Changes to a nanobody against a bacterial sugar phosphate isomerase/epimerase

The target, a bacterial sugar phosphate isomerase/epimerase or one domain of it: MPKRKQMLHILKTPTDDLQRTFMYALSLGYSCLQIPLFEMEGEAPDYDELIDLIFDFDEVICWW

The starting nanobody: EVQLVESGGGLVQPGGSLRLSCAASGFIQSILRIGWFRQAPGQEREFVAWIRWFGSPAYYSDSAKGRFTISRDNAKNTVYLQMNSLKPEDTGVYFCAKSSLVYRRSYYYDSWGQGTQVTVSS

The predicted pose of the binder on its target:
């Protein structure tokens, strides 16, 4: 059976209400994951895992 | 906010099997991975296994390898831990937890369930 398409949201800054509305609209019909890079408090992310995630998803949107 | 609820614990004889479930609700888009942990009375909490919510990666502690299998059903927002060949030392409270962060050094877990008791006794 075909699986739902998958959408990754990479958040470089905290979201506001307008951004959340756009994210919701864009996410309709997708299985979504949100990665809050802004919560890492200056620690560098594991870029190997982040790249692996990017290639696992059908659509990737970065919000800054 | 993510809520996690464990179930499936119980009393089982050595050599038996149990399947634990971890049902997630709330803001499930924040789930990067789900891990299982266990804690025996008077002991520190011990890592058992984790699974990424998307993709294929899963990882097991040395004590779980070969006996336990972690799996997921994204349509039901649920992660499972199939525990086979259970031993008395597997006795404890089993917790699931989620992480939303891609830290290089550790798999930090920021939401925890209340736990389900597993007792392996003859």
């Amino acid at each position: 059976m075909p699986k739902r398409k998958q959408m990754l949201h990479i958040l470089k800054t905290p979201t506001d209400d307008l951004q959340r509305t756009f994210m919701y609209a864009l996410s309709l019909g997708y299985s979504c994951l949100q990665i809050p890079l802004f919560e890492m408090e200056g620690e560098a992310p594991d870029y190997d895992e982040l790249i692996d995630l990017i290639f696992d998803f059908d659509e990737v949107i970065c919000w800054w | 906010e993510v809520q996690l609820v464990e179930s499936g614990g119980g009393l089982v004889q050595p050599g038996g099997s149990l399947r634990l479930s971890c049902a997630a609700s709330g803001f499930i888009q924040s789930i990067l991975r789900i891990g299982w942990f266990r804690q025996a009375p008077g002991q520190e909490r011990e890592f058992v296994a984790w699974i990424r919510w998307f993709g294929s990666p899963a990882y097991y502690s040395d004590s779980a390898k070969g006996r336990f299998t972690i799996s997921r059903d994204n349509a039901k927002n649920t992660v499972y831990l199939q525990m086979n060949s259970l031993k008395p030392e597997d006795t404890g409270v089993y917790f699931c937890a989620k992480s939303s962060l891609v830290y290089r050094r550790s798999y930090y877990y920021d939401s925890w369930g209340q736990g389900t008791q597993v007792t392996v006794s003859s």

The site combines a strand (target S31 to P36), nearby hydrophobic residues (L37, M40, L50, L53, F57) and an acidic stretch from E39 to D56. Numbering is sequential along each chain, not an antibody scheme. All structures and outcomes here are a model's predictions, plausible but untested by experiment.

Q: Binder Q29 in CDR1 touches target C32 and shares a backbone hydrogen bond with Q34. Binder F54 in CDR2 nestles among target Q6, S31, C32, L33 and F57. What do Q29H and F54R do together?

A: The modelled interface deteriorates, so the start remains the working design. No reliable pose emerges. A charge may suit the phenylalanine's uncharged pocket poorly, but neither change is isolated.

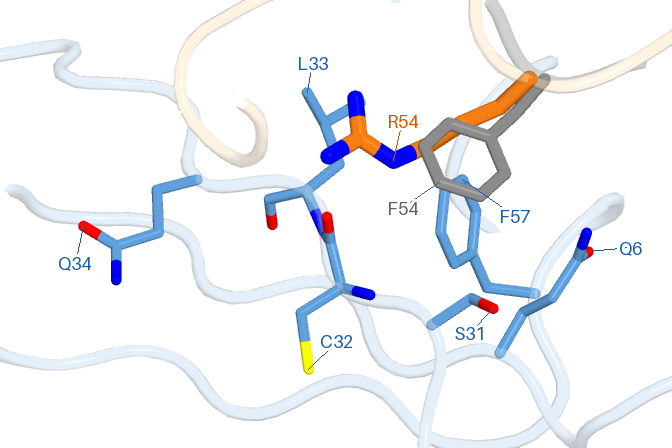
F54R, laid onto the earlier pose near target Q6, L33 and F57, with the old side chain gray, the new one orange and target residues blue. These views use one predicted model apiece and draw its polar contacts as dashes; some don't hold up in repeat predictions, and the text doesn't count them.

Q: Binder Y103 in CDR3 rests against target M40 and E43. How does Y103S fare?

A: It comes out ahead in the prediction and becomes the working design. Serine only grazes target M40 and E49. Binder R104 gains a salt bridge to target D46, while binder F54 loses target S31 and C32. A smaller residue may let the loop settle better.

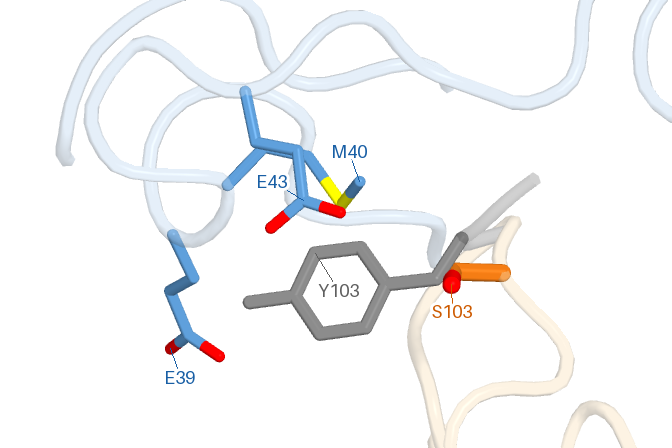
Y103S beside target E39, M40 and E43.

Q: Binder F54 now touches target Q6, L33 and F57. What follows from F54Y?

A: The prediction is about level, and F54 stays. Tyrosine keeps the same partners, suggesting that the ring does the work and the hydroxyl adds little.

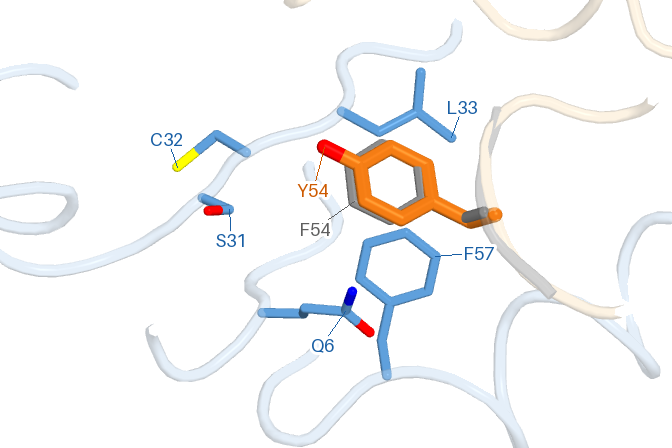
F54Y among target Q6, S31, C32, L33 and F57.

Q: Binder S100 in CDR3 lies against target P36. What does S100F do?

A: This variant comes out behind in the prediction and is dropped. The ring touches target P36 and E39, and binder F54 regains target S31, so the contacts do not explain the setback.

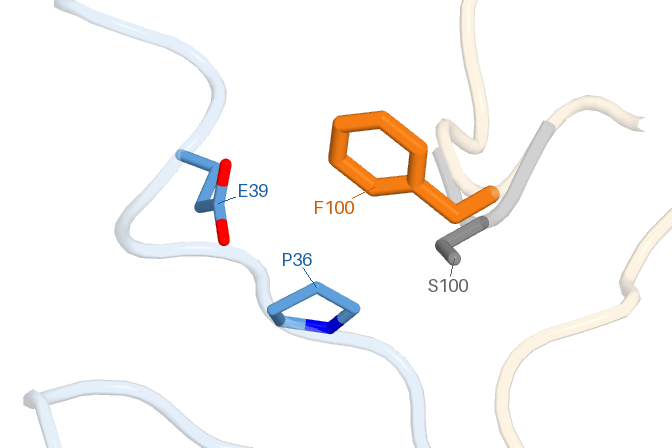
S100F beside target P36 and E39.

Q: Binder R105 in CDR3 forms a salt bridge with target E43. How does R105T compare?

A: The modelled interface holds about steady, and R105 stays. Threonine hydrogen-bonds to target E43, perhaps standing in for the salt bridge, and binder F54 regains target C32.

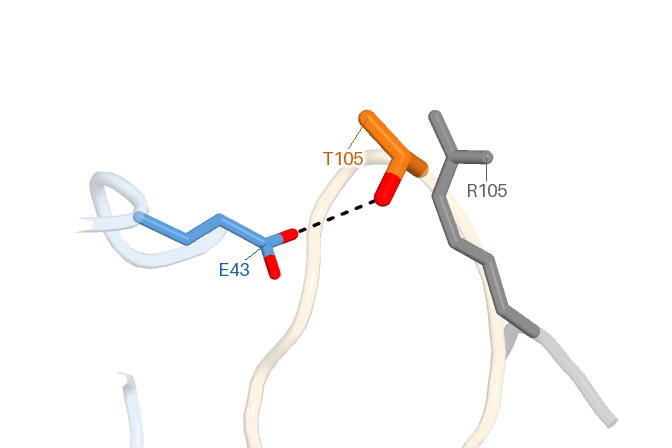
R105T near target E43, with the old binder laid onto the new pose.

Q: Binder V102 in CDR3 touches target I35, D46, E49 and L50, with a backbone hydrogen bond to D46. What happens with V102R?

A: The modelled interface deteriorates sharply, and V102 stays. Arginine keeps the backbone bond and adds a salt bridge to target D46, but loses valine's packing. Neighbouring contacts also rearrange. This spot probably prefers a compact nonpolar residue despite the surrounding acids.

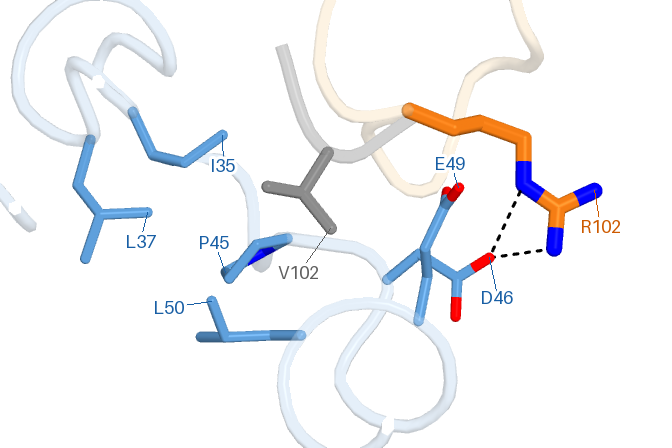
V102R among target I35, D46, E49 and L50.

Q: Binder Q29 lies along target C32 and Q34, and binder V102 against target I35 and L50. What comes of Q29W with V102F?

A: The pair comes out far behind in the prediction and is discarded. The model cannot place the binder reliably. Either large ring might crowd a backbone hydrogen bond.

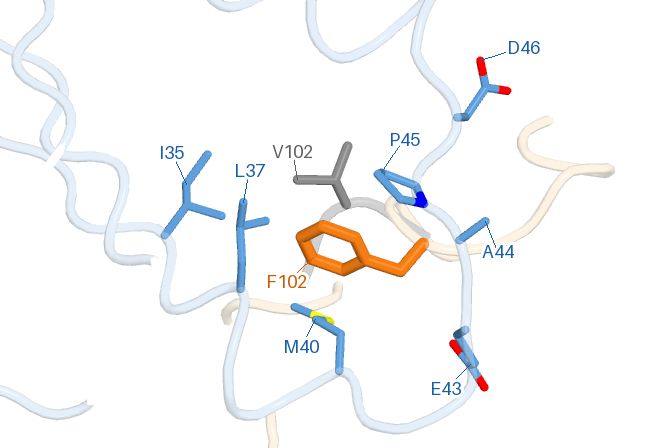
V102F near target I35, L37, M40 and D46.

Q: Binder S56 in CDR2 has no consistent partner, while Y107 in CDR3 hydrogen-bonds to target E43. What about S56D with Y107D?

A: The prediction hardly moves, and neither change is kept. Neither aspartate engages the target steadily, so the tyrosine's bond seems dispensable.

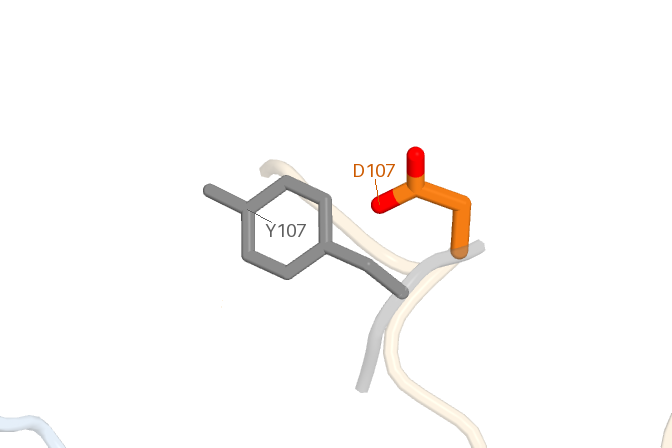
Y107D, with the old binder laid onto the new pose and no target residue near enough to draw.

Q: Binder R52 in CDR2 forms salt bridges with target E49, D52 and D56 and leans on L53. What does R52G do?

A: The modelled interface deteriorates greatly, and R52 stays. No dependable pose remains, probably because glycine offers neither charge nor reach toward this acidic helix.

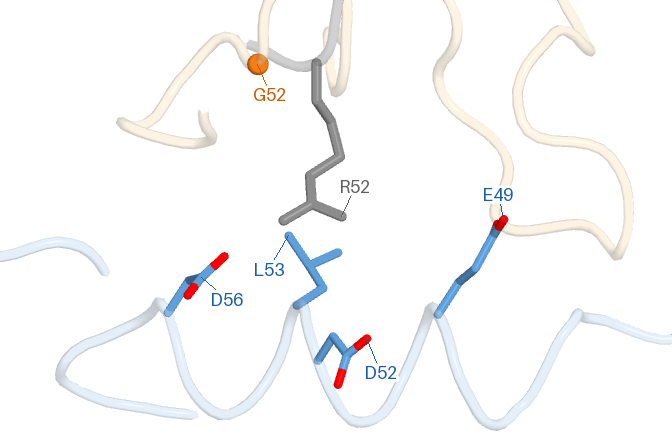
R52G facing target E49, D52, L53 and D56.

Q: Binder V102 contacts target I35, D46, E49 and L50, while binder S103 brushes target M40 and E49. How do V102P and S103T fare together?

A: The modelled interface improves, and both enter the working design. Proline touches target I35 and L37 and keeps the backbone bond to D46, while threonine hydrogen-bonds to target E43. Binder F54 regains target C32, though binder R52 loses its bridge to target E49. Proline may stiffen the loop and threonine may anchor it, but the credit cannot be divided.

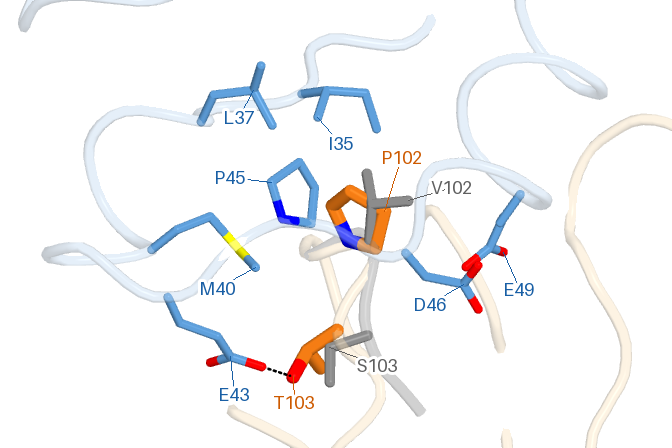
V102P and S103T near target I35, L37, E43 and D46.

Q: Binder R52 still pairs with target D52 and D56 and touches L53. Where does R52V land?

A: It comes out far behind in the prediction, so arginine stays. Valine finds no lasting contact, and binder D110 now sits near the like-charged target E39. As with glycine, losing the long, positive side chain is the likely cause.

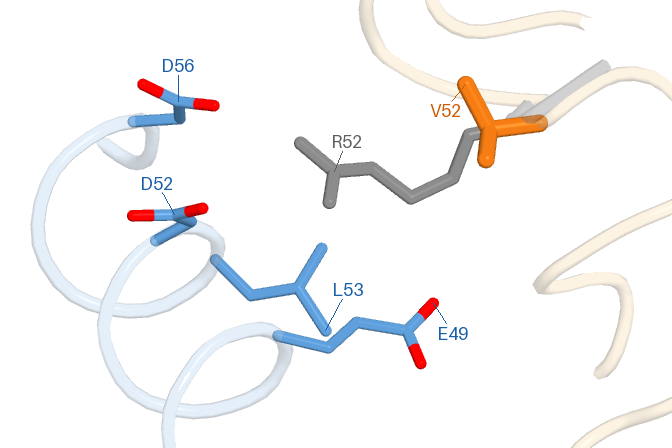
R52V facing target E49, D52, L53 and D56.

Q: Binder F54 sits among target Q6, S31, C32, L33 and F57. What is the effect of F54L?

A: The modelled interface deteriorates, and F54 is retained. Leucine reaches only target S31 and F57, although binder R52 regains its bridge to target E49. Given the level result with tyrosine, an aromatic ring appears to fill this pocket better.

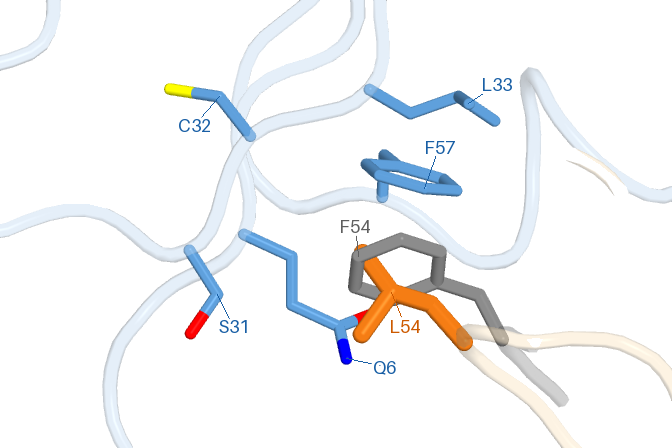
F54L among target Q6, S31, C32, L33 and F57.

Q: Binder I31 in CDR1 skims target L33, and binder R105 pairs with target E43. What do I31W and R105H do together?

A: They come out far behind in the prediction and are dropped. No trustworthy pose is found. Since position 105 tolerates threonine, crowding by tryptophan is a reasonable but unproven suspect.

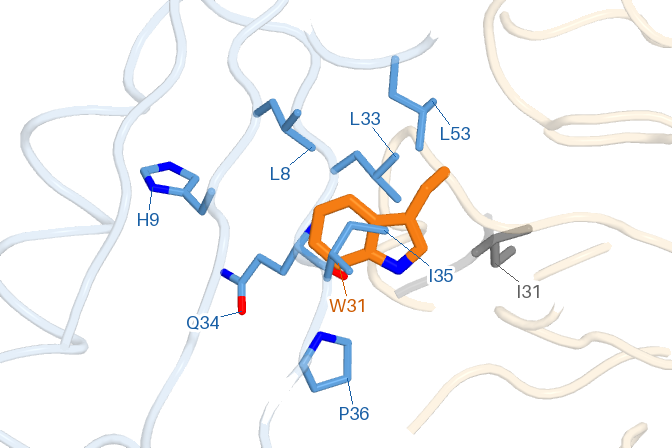
I31W, laid onto the earlier pose near target L33, Q34, I35 and L53.

Q: Binder S99 in CDR3 makes no regular contact with the target. What happens with S99T?

A: The modelled interface improves, and T99 joins the working design. Threonine also has no steady partner, but binder R52 regains its bridge to target E49. That bridge returns with F54L too, so it is an incomplete explanation. An indirect effect on loop shape is possible.

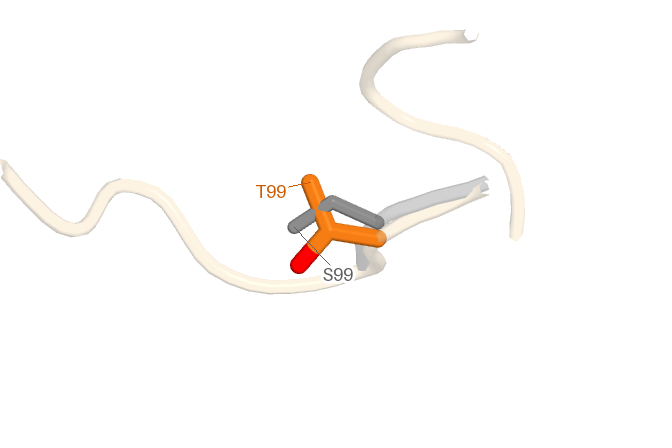
S99T, with no target residue near enough to draw.

Q: In CDR3, binder S100 touches target P36, and binder R104 forms salt bridges with target D46 and D48. How does S100R with R104T compare?

A: This variant comes out far behind in the prediction and is set aside. The new arginine touches target P36 without a salt bridge, and T104 has no steady contact. Binder Y108 replaces T103 in hydrogen-bonding to target E43. The lost salt bridges may be responsible, as may bulk at position 100, echoing S100F.

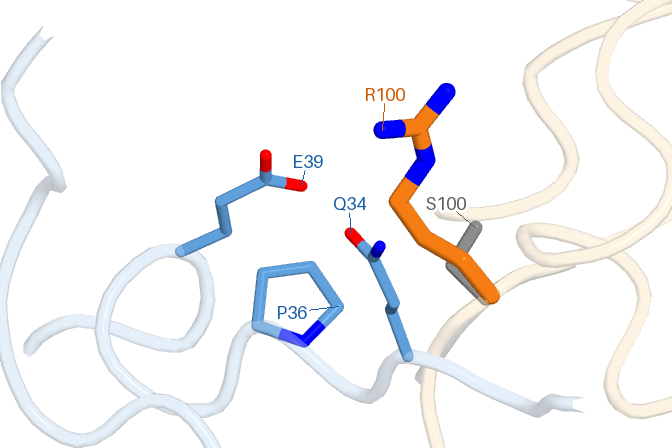
S100R beside target Q34, P36 and E39.

Q: Binder L101 in CDR3 lies across target P36, E39 and M40. What follows from L101G?

A: The modelled interface deteriorates steeply, and L101 stays. Glycine retains only a faint contact with target M40. Lost hydrophobic packing and a floppier loop are likely reasons.

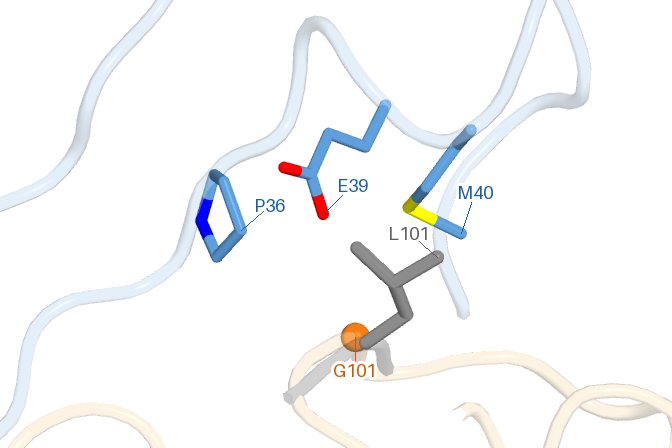
L101G beside target P36, E39 and M40.

Q: Binder P102 touches target I35, L37 and L50 and bonds to the D46 backbone. Binder R105 pairs with target E43. What comes of P102S with R105E?

A: The pair comes out far behind in the prediction, and neither is kept. Serine holds the backbone bond and hydrogen-bonds to target E49 but loses the nonpolar contacts. Glutamate scarcely meets target E43, and binder Q29 loses a hydrogen bond to target Q34. Lost packing and charge repulsion could both contribute.

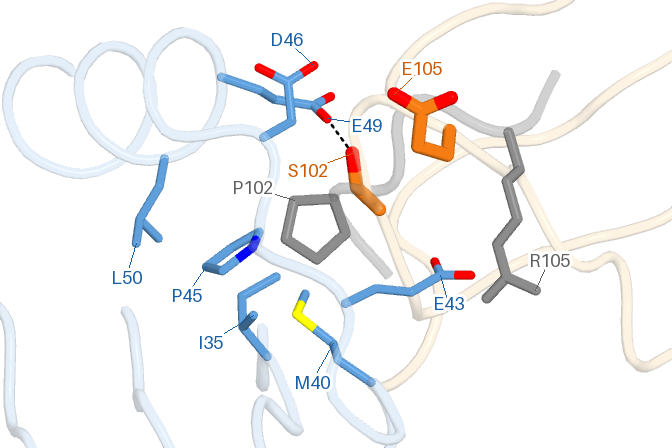
P102S and R105E near target I35, E43, D46, E49 and L50.

The best design overall carries S99T, V102P and Y103T, the last by way of serine. It comes out far ahead of the start in the prediction, with a confidently modelled interface.

Its sequence: EVQLVESGGGLVQPGGSLRLSCAASGFIQSILRIGWFRQAPGQEREFVAWIRWFGSPAYYSDSAKGRFTISRDNAKNTVYLQMNSLKPEDTGVYFCAKTSLPTRRSYYYDSWGQGTQVTVSS

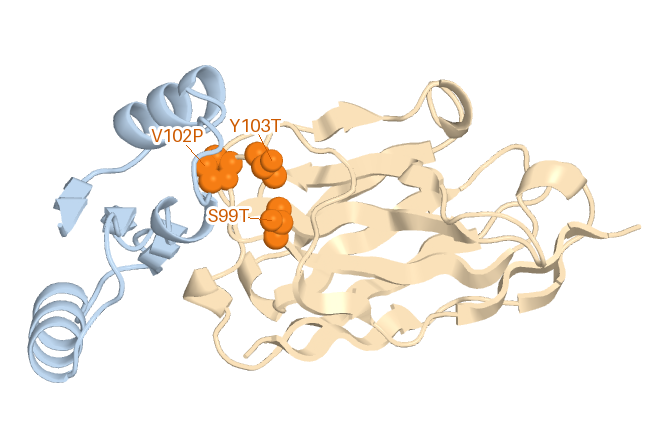
The final complex, with the target pale blue, the binder pale orange and side chains that differ from the start as orange spheres.

The predictions favor a binder that meets this target's acids with well-placed arginines and covers its nonpolar patches snugly. Single changes give the clearest support for binder R52 against the acidic helix, an aromatic ring at 54, leucine's packing at 101 and a compact nonpolar residue at 102. Paired changes suggest, less firmly, keeping binder R104 near target D46 and D48, and binder Q29 along the target strand.

Elsewhere in the binder, the predictions favor a small polar residue at 103, threonine at 99 and serine at 100, while 105 accepts arginine or threonine. They disfavor shortening 52 or 101, adding bulk at 100 and placing arginine at 102. With less certainty, they also disfavor tryptophan at 29 or 31 and an acid facing target E43.